A tyrosine on a β-strand sits at the centre of this site, with other aromatic side chains around it and an acidic helix nearby. The target is MutT, a NUDIX-family 8-oxo-dGTP pyrophosphatase from Flavobacteriaceae, and the binder is an antibody Fv. All structures and outcomes here are model predictions rather than experimental results.

Target sequence: MKTLHIASVAIINPNKELLLVCKKNSEFYQLTGGKMQNGENDIETIIREAKEEIGLEIQPHQLTFLGSHQTKAVNEHNTMVHGYVYWLHLPYFFEPVIANEIDKFVWMNKNNYQEYSWAHLAKELVQPKWLSL

Starting Fv: VH: EVQLVESGGGLVQPGGSLRLSCAASGFTSSFNPMHWVRQAPGKGLEWVASIQPYFGDTSYADSVKGRFTISADTSKNTAYLQMNSLRAEDTAVYYCARDEVSDEDPPSPTTMSYWGQGTLVTVSS VL: DIQMTQSPSSLSASVGDRVTITCRASQSIFTFLAWYQQKPGSAPSLLIYSATSLYSGVPSRFSGSRSGTDFTLTISSLQPEDFATYYCQQNFPTPPYTFGQGTKVEIK

Backbone model:
């Protein structure tokens, strides 16, 4: 069993909707983020991945540490995820400019979230906290 | 200027209680995790408890679980450590610590970039 | 629980010497390791975060390195003000956030 070290950000808009993204050829919606590379910490990873995946410029002080979580990956066989998850409240509405391997996104709300398949990290750590907003 | 100030230490008998406070000022966020770390005289550092004040998630070292309670008041930028059923082995300097994430030094929030001066708790008959 | 084994427990060295202190994690912690310096009578201060990143204001003679689960703090040329105790701390995703036992550095 291999382990991925993932840094991710839960992005919340002014309507308290949660942004999730989906990779090409996947059915699972996941947080913006990715694997930490050698020489990066979790915050640096989030800043790089957000710009690459959705065109969002994040400054470190905008992030609040939400928590960490260990679970199984949805897109890879026999793979564990060690996730470091941050919380970002945007004071404005943002239209993602999707790029890289991301081909679609959804702003989740309390009416639609059950219609989608969530990656384990997003579902297990973030969804319960997001629903409590 | 960023500052953490502990208070509430003192001399207490075994079985007694104390409440420590950690007042934070100059931080850009009220919601970064806060930690208590203690150091017994002549000994090393021991993590005691942490709180994520936005959701109230708490965690404790096994040595204090069930006896200590960490809490936070985000409107006052203050964390608390309620210590009950104190034992001689709880004698230590208690530090509060937290991160201040900046554009220059973006360490993980569980890295402790700022520390208070410490407050001494002595548990003795 | 993740155990941090720090060595040596103490050492004596002369001004100008190269000093190395090691920590070994009982399991992978990736780069989630910090090094702290504590001078007598003071709170700890952060030296290195994320295993290798030098905190602002820390002299460049301090460096951190990682090889798997082995982490090293190096002082390239020891100065009189470096008399202190040094701690590693793992801050991997889930508490507890454990410290090494400490290394006391004494100047000859």
């Amino acid at each position: 069993m291999k382990t991925l070290h993932i840094a991710s950000v839960a992005i919340i808009n002014p309507n308290k909707e949660l942004l999730l993204v989906c990779k090409k050829n996947s059915e699972f919606y996941q947080l913006t983020g990715g694997k930490m590379q050698n020489g990066e910490n979790d915050i640096e990873t989030i800043i790089r991945e957000a710009k690459e995946e959705i065109g969002l410029e994040i400054q470190p002080h905008q992030l609040t540490f939400l928590g960490s979580h260990q679970t199984k990956a949805v897109n890879e066989h026999n793979t564990m995820v060690h996730g470091y998850v941050y919380w970002l409240h945007l004071p404005y509405f943002f239209e993602p400019v999707i790029a890289n391997e991301i081909d679609k996104f959804v702003w989740m709300n309390k009416n639609n979230y059950q219609e989608y398949s969530w990656a384990h990290l997003a579902k297990e750590l973030v969804q319960p906290k997001w629903l409590s907003l | 200027e960023v500052q953490l100030v502990e208070s509430g230490g003192g001399l207490v008998q075994p079985g007694g209680s104390l409440r420590l406070s950690c007042a934070a000022s100059g931080f850009t966020s009220s919601f970064n995790p806060m930690h208590w770390v203690r150091q017994a005289p002549g000994k090393g550092l021991e993590w005691v408890a942490s709180i994520q004040p936005y959701f109230g998630d708490t965690s404790y070292a096994d040595s204090v679980k069930g006896r200590f309670t960490i809490s936070a008041d985000t409107s006052k930028n203050t964390a608390y450590l309620q210590m009950n059923s104190l034992r001689a082995e709880d004698t230590a300097v208690y530090y509060c610590a937290r991160d201040e994430v900046s554009d220059e030094d973006p360490p993980s929030p569980t890295t402790m970039s700022y520390w208070g001066q410490g407050t001494l708790v002595t548990v003795s008959s | 629980d993740i155990q941090m084994t720090q060595s040596p427990s103490s050492l004596s060295a002369s001004v100008g010497d190269r000093v190395t202190i090691t920590c070994r994690a009982s399991q992978s912690i990736f780069t989630f390791l910090a090094w702290y310096q504590q001078k007598p009578g003071s709170a700890p201060s952060l030296l290195i975060y994320s295993a290798t990143s030098l905190y602002s204001g820390v002299p460049s003679r301090f460096s951190g390195s990682r090889s798997g689960t082995d982490f090293t703090l190096t002082i390239s040329s020891l100065q009189p003000e470096d008399f202190a105790t040094y701690y590693c701390q793992q801050n991997f995703p889930t508490p507890p956030y454990t410290f090494g036992q400490g290394t006391k550095v004494e100047i000859k």

Numbering is sequential along each chain rather than by an antibody scheme. Binder residues are marked heavy-chain or light-chain; unmarked residues belong to the target. At the start, CDR-H2 covers Phe65, Leu66, Trp87 and Lys129, CDR-H3 lies over Ile43, Pro60 and Tyr86, and the light chain meets His5, Met36 and the central Tyr84. Each variant is made from, and compared with, the best design so far, called the working design.

Heavy-chain p.Ser29Tyr is predicted to diminish binding sharply. The CDR-H1 serine only grazes Thr64, and with tyrosine the model cannot place the Fv reliably. This edge may lack room for a ring, although the contacts do not establish that. Serine stays.

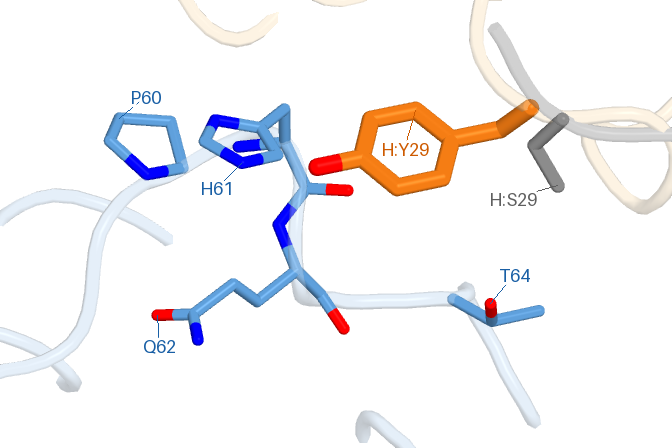
Heavy-chain p.Ser29Tyr overlaid on the earlier pose, with the old side chain gray, the new one orange, and target Pro60, His61, Gln62 and Thr64 blue. These views use one predicted model apiece and draw its polar contacts as dashes; the text counts only contacts that most of the models share.

A variant combining heavy-chain p.Tyr54Asn and light-chain p.Phe92Gln is far less likely to bind, by the model. The CDR-H2 tyrosine rests on Trp87 and hydrogen-bonds to His89, while the CDR-L3 phenylalanine covers His5 and His82. With amides replacing both rings, no dependable complex emerges. Lost aromatic packing is a plausible cause, but neither mutation can be blamed alone.

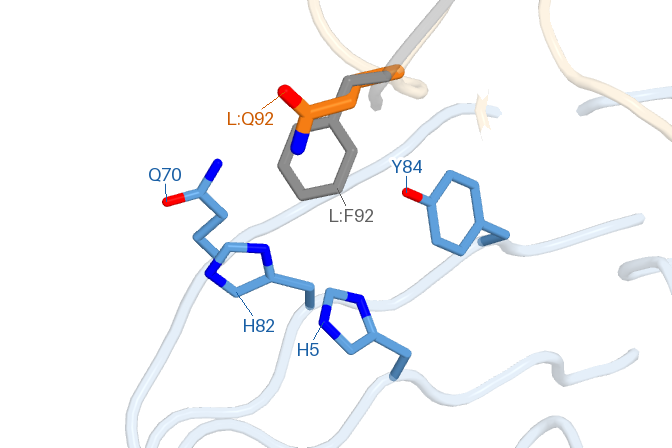
Light-chain p.Phe92Gln overlaid on the earlier pose, beside target His5, Gln70, His82 and Tyr84.

In CDR-H3, heavy-chain p.Pro106Phe is predicted to boost binding. Like proline, phenylalanine touches Ile43 and Pro60 and makes a backbone hydrogen bond to Asn41, but it also reaches Glu44. Nearby, heavy-chain Asp103 moves from Pro60 to His61. The larger ring probably buries more helix surface, outweighing some packing lost elsewhere at Phe65 and His82. This variant becomes the working design.

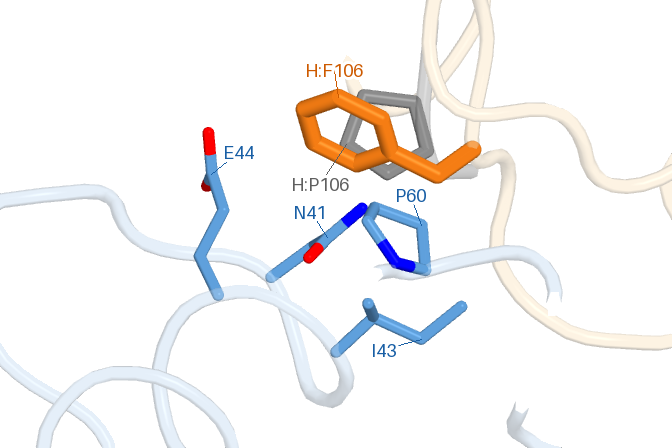
Heavy-chain p.Pro106Phe with target Asn41, Ile43, Glu44 and Pro60.

With heavy-chain p.Ser108Gln and light-chain p.Phe30Val, the Fv is predicted to bind worse. The CDR-H3 serine hydrogen-bonds to Asp42, whereas glutamine, perhaps too long for that geometry, only brushes it. The CDR-L1 valine retains phenylalanine's contact with His5, but hydrogen bonds elsewhere to the backbones of Glu40 and His61 disappear. Either mutation could be responsible, and both are dropped.

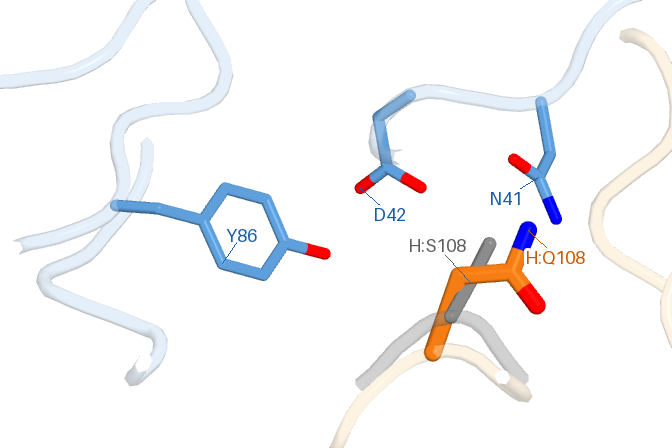
Heavy-chain p.Ser108Gln with target Asn41, Asp42 and Tyr86.

Light-chain p.Phe30Asp makes binding much less likely, by the model. Phenylalanine lies against His5; the aspartate variant has no trustworthy placement. A short carboxylate offers little nonpolar surface and may be repelled by nearby Glu40, so this position seems to suit a hydrophobic residue.

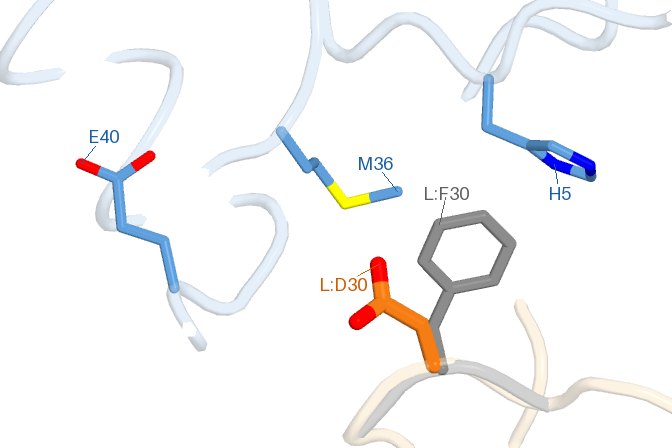
Light-chain p.Phe30Asp overlaid on the earlier pose, beside target His5, Met36 and Glu40.

Pairing heavy-chain p.Ser108Asn with light-chain p.Phe92Tyr is predicted to diminish binding greatly. Beforehand, the serine bonds to Asp42 and the phenylalanine touches His5; afterwards, the complex is too uncertain to interpret. Both mutations look conservative, yet either might crowd a close fit. Neither is kept.

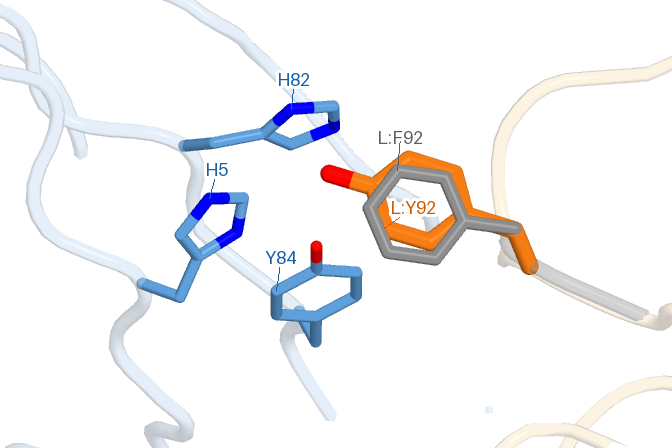
Light-chain p.Phe92Tyr overlaid on the earlier pose, beside target His5, His82 and Tyr84.

The heavy-chain p.Phe55Leu variant is predicted to bind about as well as the working design. The CDR-H2 phenylalanine sits against Leu66 and Lys129, while leucine finds Leu133 instead. One hydrophobic contact apparently substitutes for another. Without a clear gain, phenylalanine stays.

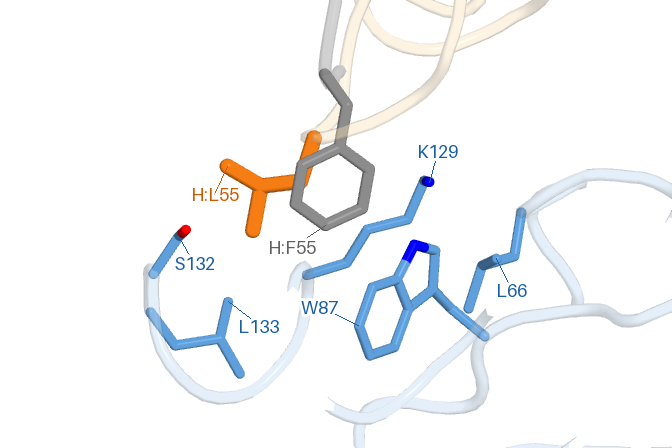
Heavy-chain p.Phe55Leu with target Leu66, Trp87, Lys129, Ser132 and Leu133.

Together, heavy-chain p.Asp103Thr and heavy-chain p.Ser108Thr are predicted to diminish binding. The aspartate hydrogen-bonds to both the backbone and side chain of His61, but its replacement makes no lasting contact. The threonine replacing serine still has a hydroxyl and still bonds to Asp42. That points to the lost aspartate as the likelier cause, though no variant isolates it. The working design is unchanged.

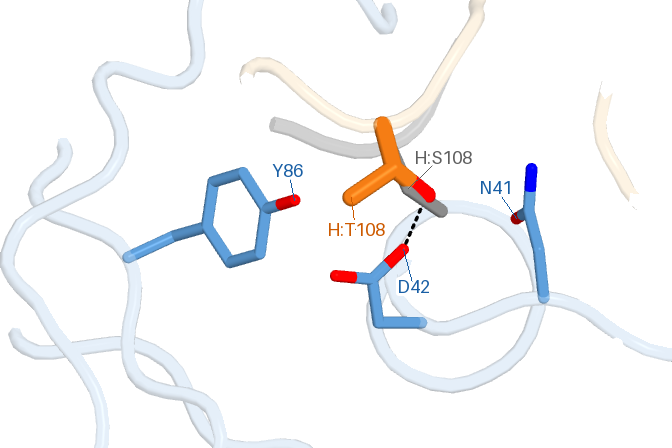
Heavy-chain p.Ser108Thr with target Asn41, Asp42 and Tyr86.

An Fv carrying light-chain p.Phe32Tyr and light-chain p.Ser53Arg is more likely to bind, by the model. In CDR-L1, tyrosine preserves phenylalanine's packing against Met36 and Tyr84. In CDR-L2, arginine forms a salt bridge with Glu44, where serine had no stable partner. Tyr84 also gains packing from heavy-chain Pro109 and a hydrogen bond from the backbone of light-chain Asn91. A long, positive side chain suits the acidic helix, but the credit belongs to the pair, and both are carried forward.

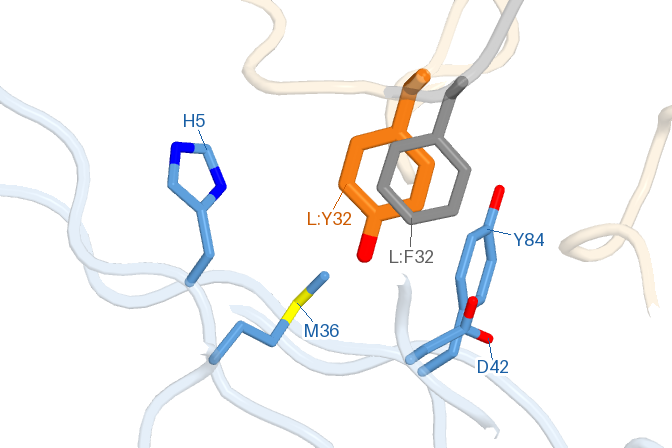
Light-chain p.Phe32Tyr with target His5, Met36, Asp42 and Tyr84.

Heavy-chain p.Phe106Met gives a variant predicted to bind worse. Methionine keeps the same partners, Asn41, Ile43, Glu44 and Pro60, so its own contacts do not explain the result. Elsewhere, CDR-H3 loses hydrogen bonds to Asp42 and the His61 backbone, along with packing against Tyr84. The rigid ring may brace the loop better than a flexible chain, and it is retained.

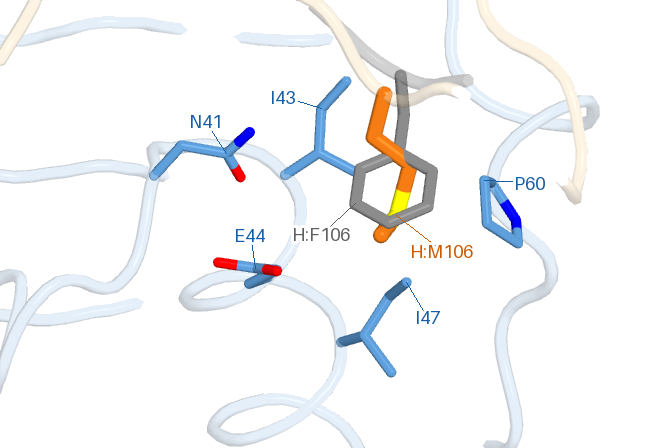
Heavy-chain p.Phe106Met with target Asn41, Ile43, Glu44, Ile47 and Pro60.

With heavy-chain p.Pro109Trp, the Fv is predicted to bind far worse. Proline nestles among Phe65, Tyr84 and Tyr86, whereas tryptophan merely skims Tyr86. The Fv shifts, and light-chain Asn91 loses its bond to Tyr84. This aromatic hollow seems too small for an indole, and proline may also help shape the loop.

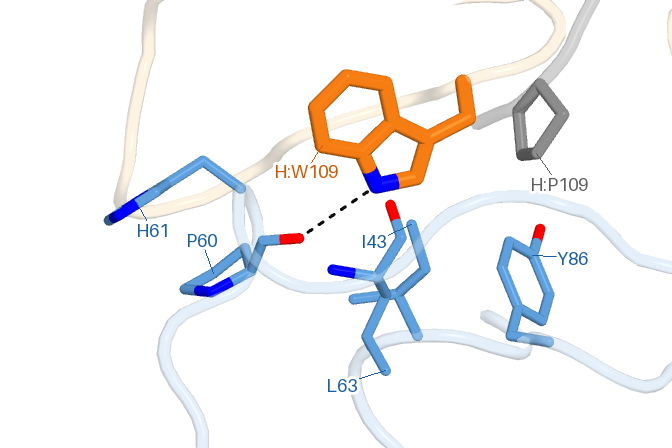
Heavy-chain p.Pro109Trp, with the old binder overlaid on the new pose, beside target Ile43, Pro60, His61, Leu63 and Tyr86.

One position along, heavy-chain p.Thr110His is predicted to boost binding. Threonine has no persistent contact, while histidine lies against Phe65 and Tyr84 and hydrogen-bonds to the latter. A flat, polar imidazole can meet both aromatic rings and a tyrosine hydroxyl, which probably explains the gain. The light chain also adds contacts with Glu40, Asn41 and Asp42, although light-chain Phe30 leaves Met36. Histidine joins the working design.

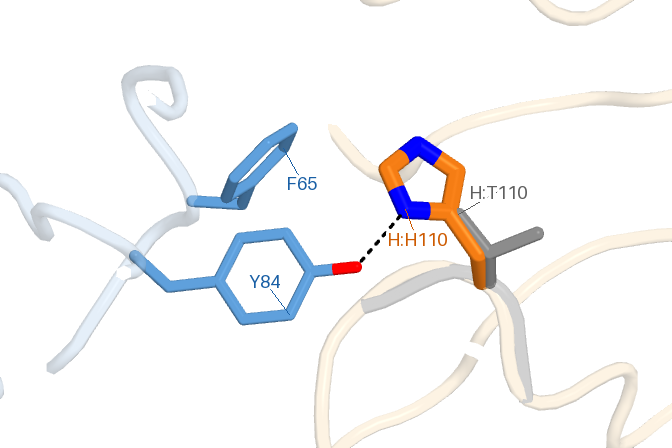
Heavy-chain p.Thr110His with target Phe65 and Tyr84.

The framework mutation light-chain p.Tyr49Ile leaves the Fv less likely to bind, by the model. Tyrosine just reaches Asn41, and isoleucine has no regular contact. More changes in CDR-L1: light-chain Thr31 lets go of Gly39 and Glu40, and light-chain Tyr32 stops packing against Asp42. The framework tyrosine may therefore support neighbouring loops, and it stays.

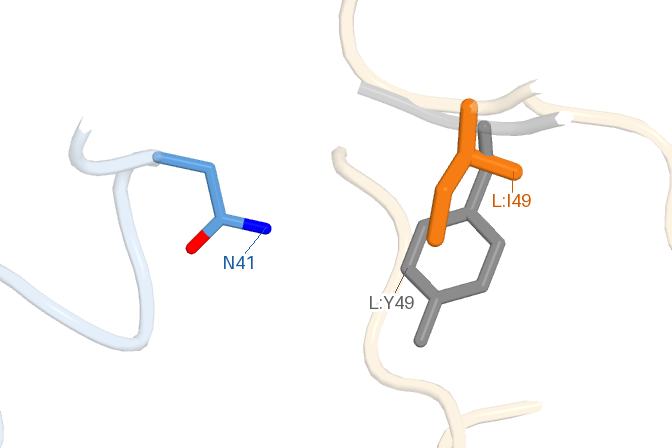
Light-chain p.Tyr49Ile with target Asn41.

Combining heavy-chain p.Phe55Gly and heavy-chain p.Asp57Glu is predicted to diminish binding severely. Glutamate keeps aspartate's salt bridge to Lys129, but glycine gives up the ring's contacts with Leu66, Trp87 and Lys129. Heavy-chain His110 also disengages from Tyr84. Since leucine is tolerated in place of this ring in an earlier variant, lost hydrophobic bulk is the likelier explanation, though glutamate may contribute. Both mutations are discarded.

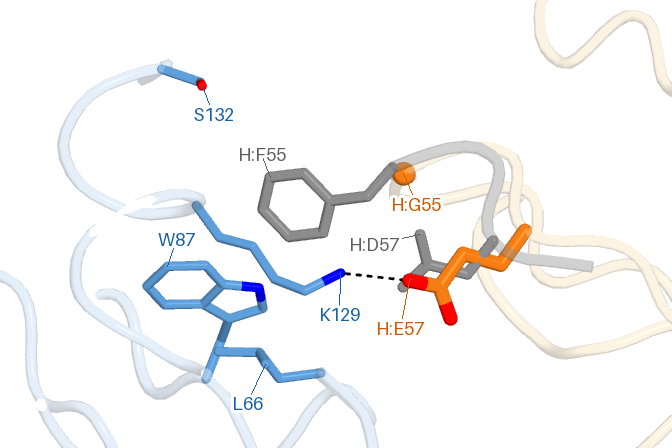
Heavy-chain p.Phe55Gly and p.Asp57Glu with target Leu66, Trp87, Lys129 and Ser132.

The best design overall carries heavy-chain p.Pro106Phe and p.Thr110His with light-chain p.Phe32Tyr and p.Ser53Arg. It is predicted to bind far better than the starting Fv, and its interface is modelled with confidence.

Final Fv: VH: EVQLVESGGGLVQPGGSLRLSCAASGFTSSFNPMHWVRQAPGKGLEWVASIQPYFGDTSYADSVKGRFTISADTSKNTAYLQMNSLRAEDTAVYYCARDEVSDEDFPSPHTMSYWGQGTLVTVSS VL: DIQMTQSPSSLSASVGDRVTITCRASQSIFTYLAWYQQKPGSAPSLLIYSATRLYSGVPSRFSGSRSGTDFTLTISSLQPEDFATYYCQQNFPTPPYTFGQGTKVEIK

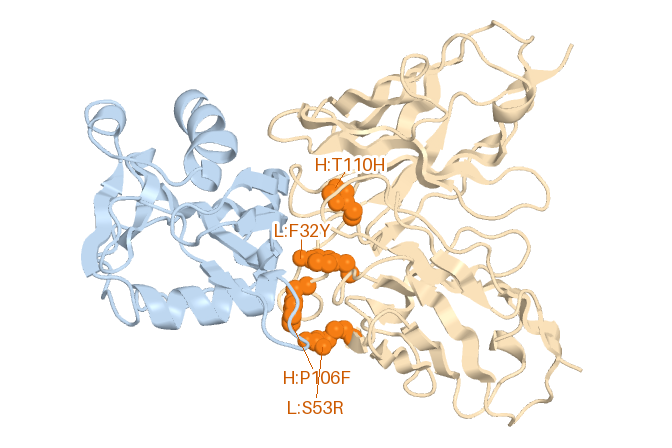
The final complex, with the target pale blue, the binder pale orange, and side chains that differ from the start as orange spheres.

The predictions favor a binder that fits closely around Phe65, Tyr84 and Tyr86, using a compact proline at heavy-chain 109, a hydrogen-bonding ring at heavy-chain 110 and an aromatic residue at light-chain 32. Over the helices, they favor phenylalanine at heavy-chain 106 above proline or methionine. Less directly, through paired mutations, they support light-chain Arg53 opposite Glu44, heavy-chain Asp103 beside His61 and a small hydroxyl at heavy-chain 108 for Asp42.

At the edges, the predictions favor keeping hydrophobic bulk at heavy-chain 55, an acid facing Lys129, and the rings at heavy-chain 54 and light-chain 30, 49 and 92, though much of this evidence also comes from pairs. They argue against large rings at heavy-chain 29 and 109, negative charge at light-chain 30, and replacing a framework aromatic just because it makes little contact with the target.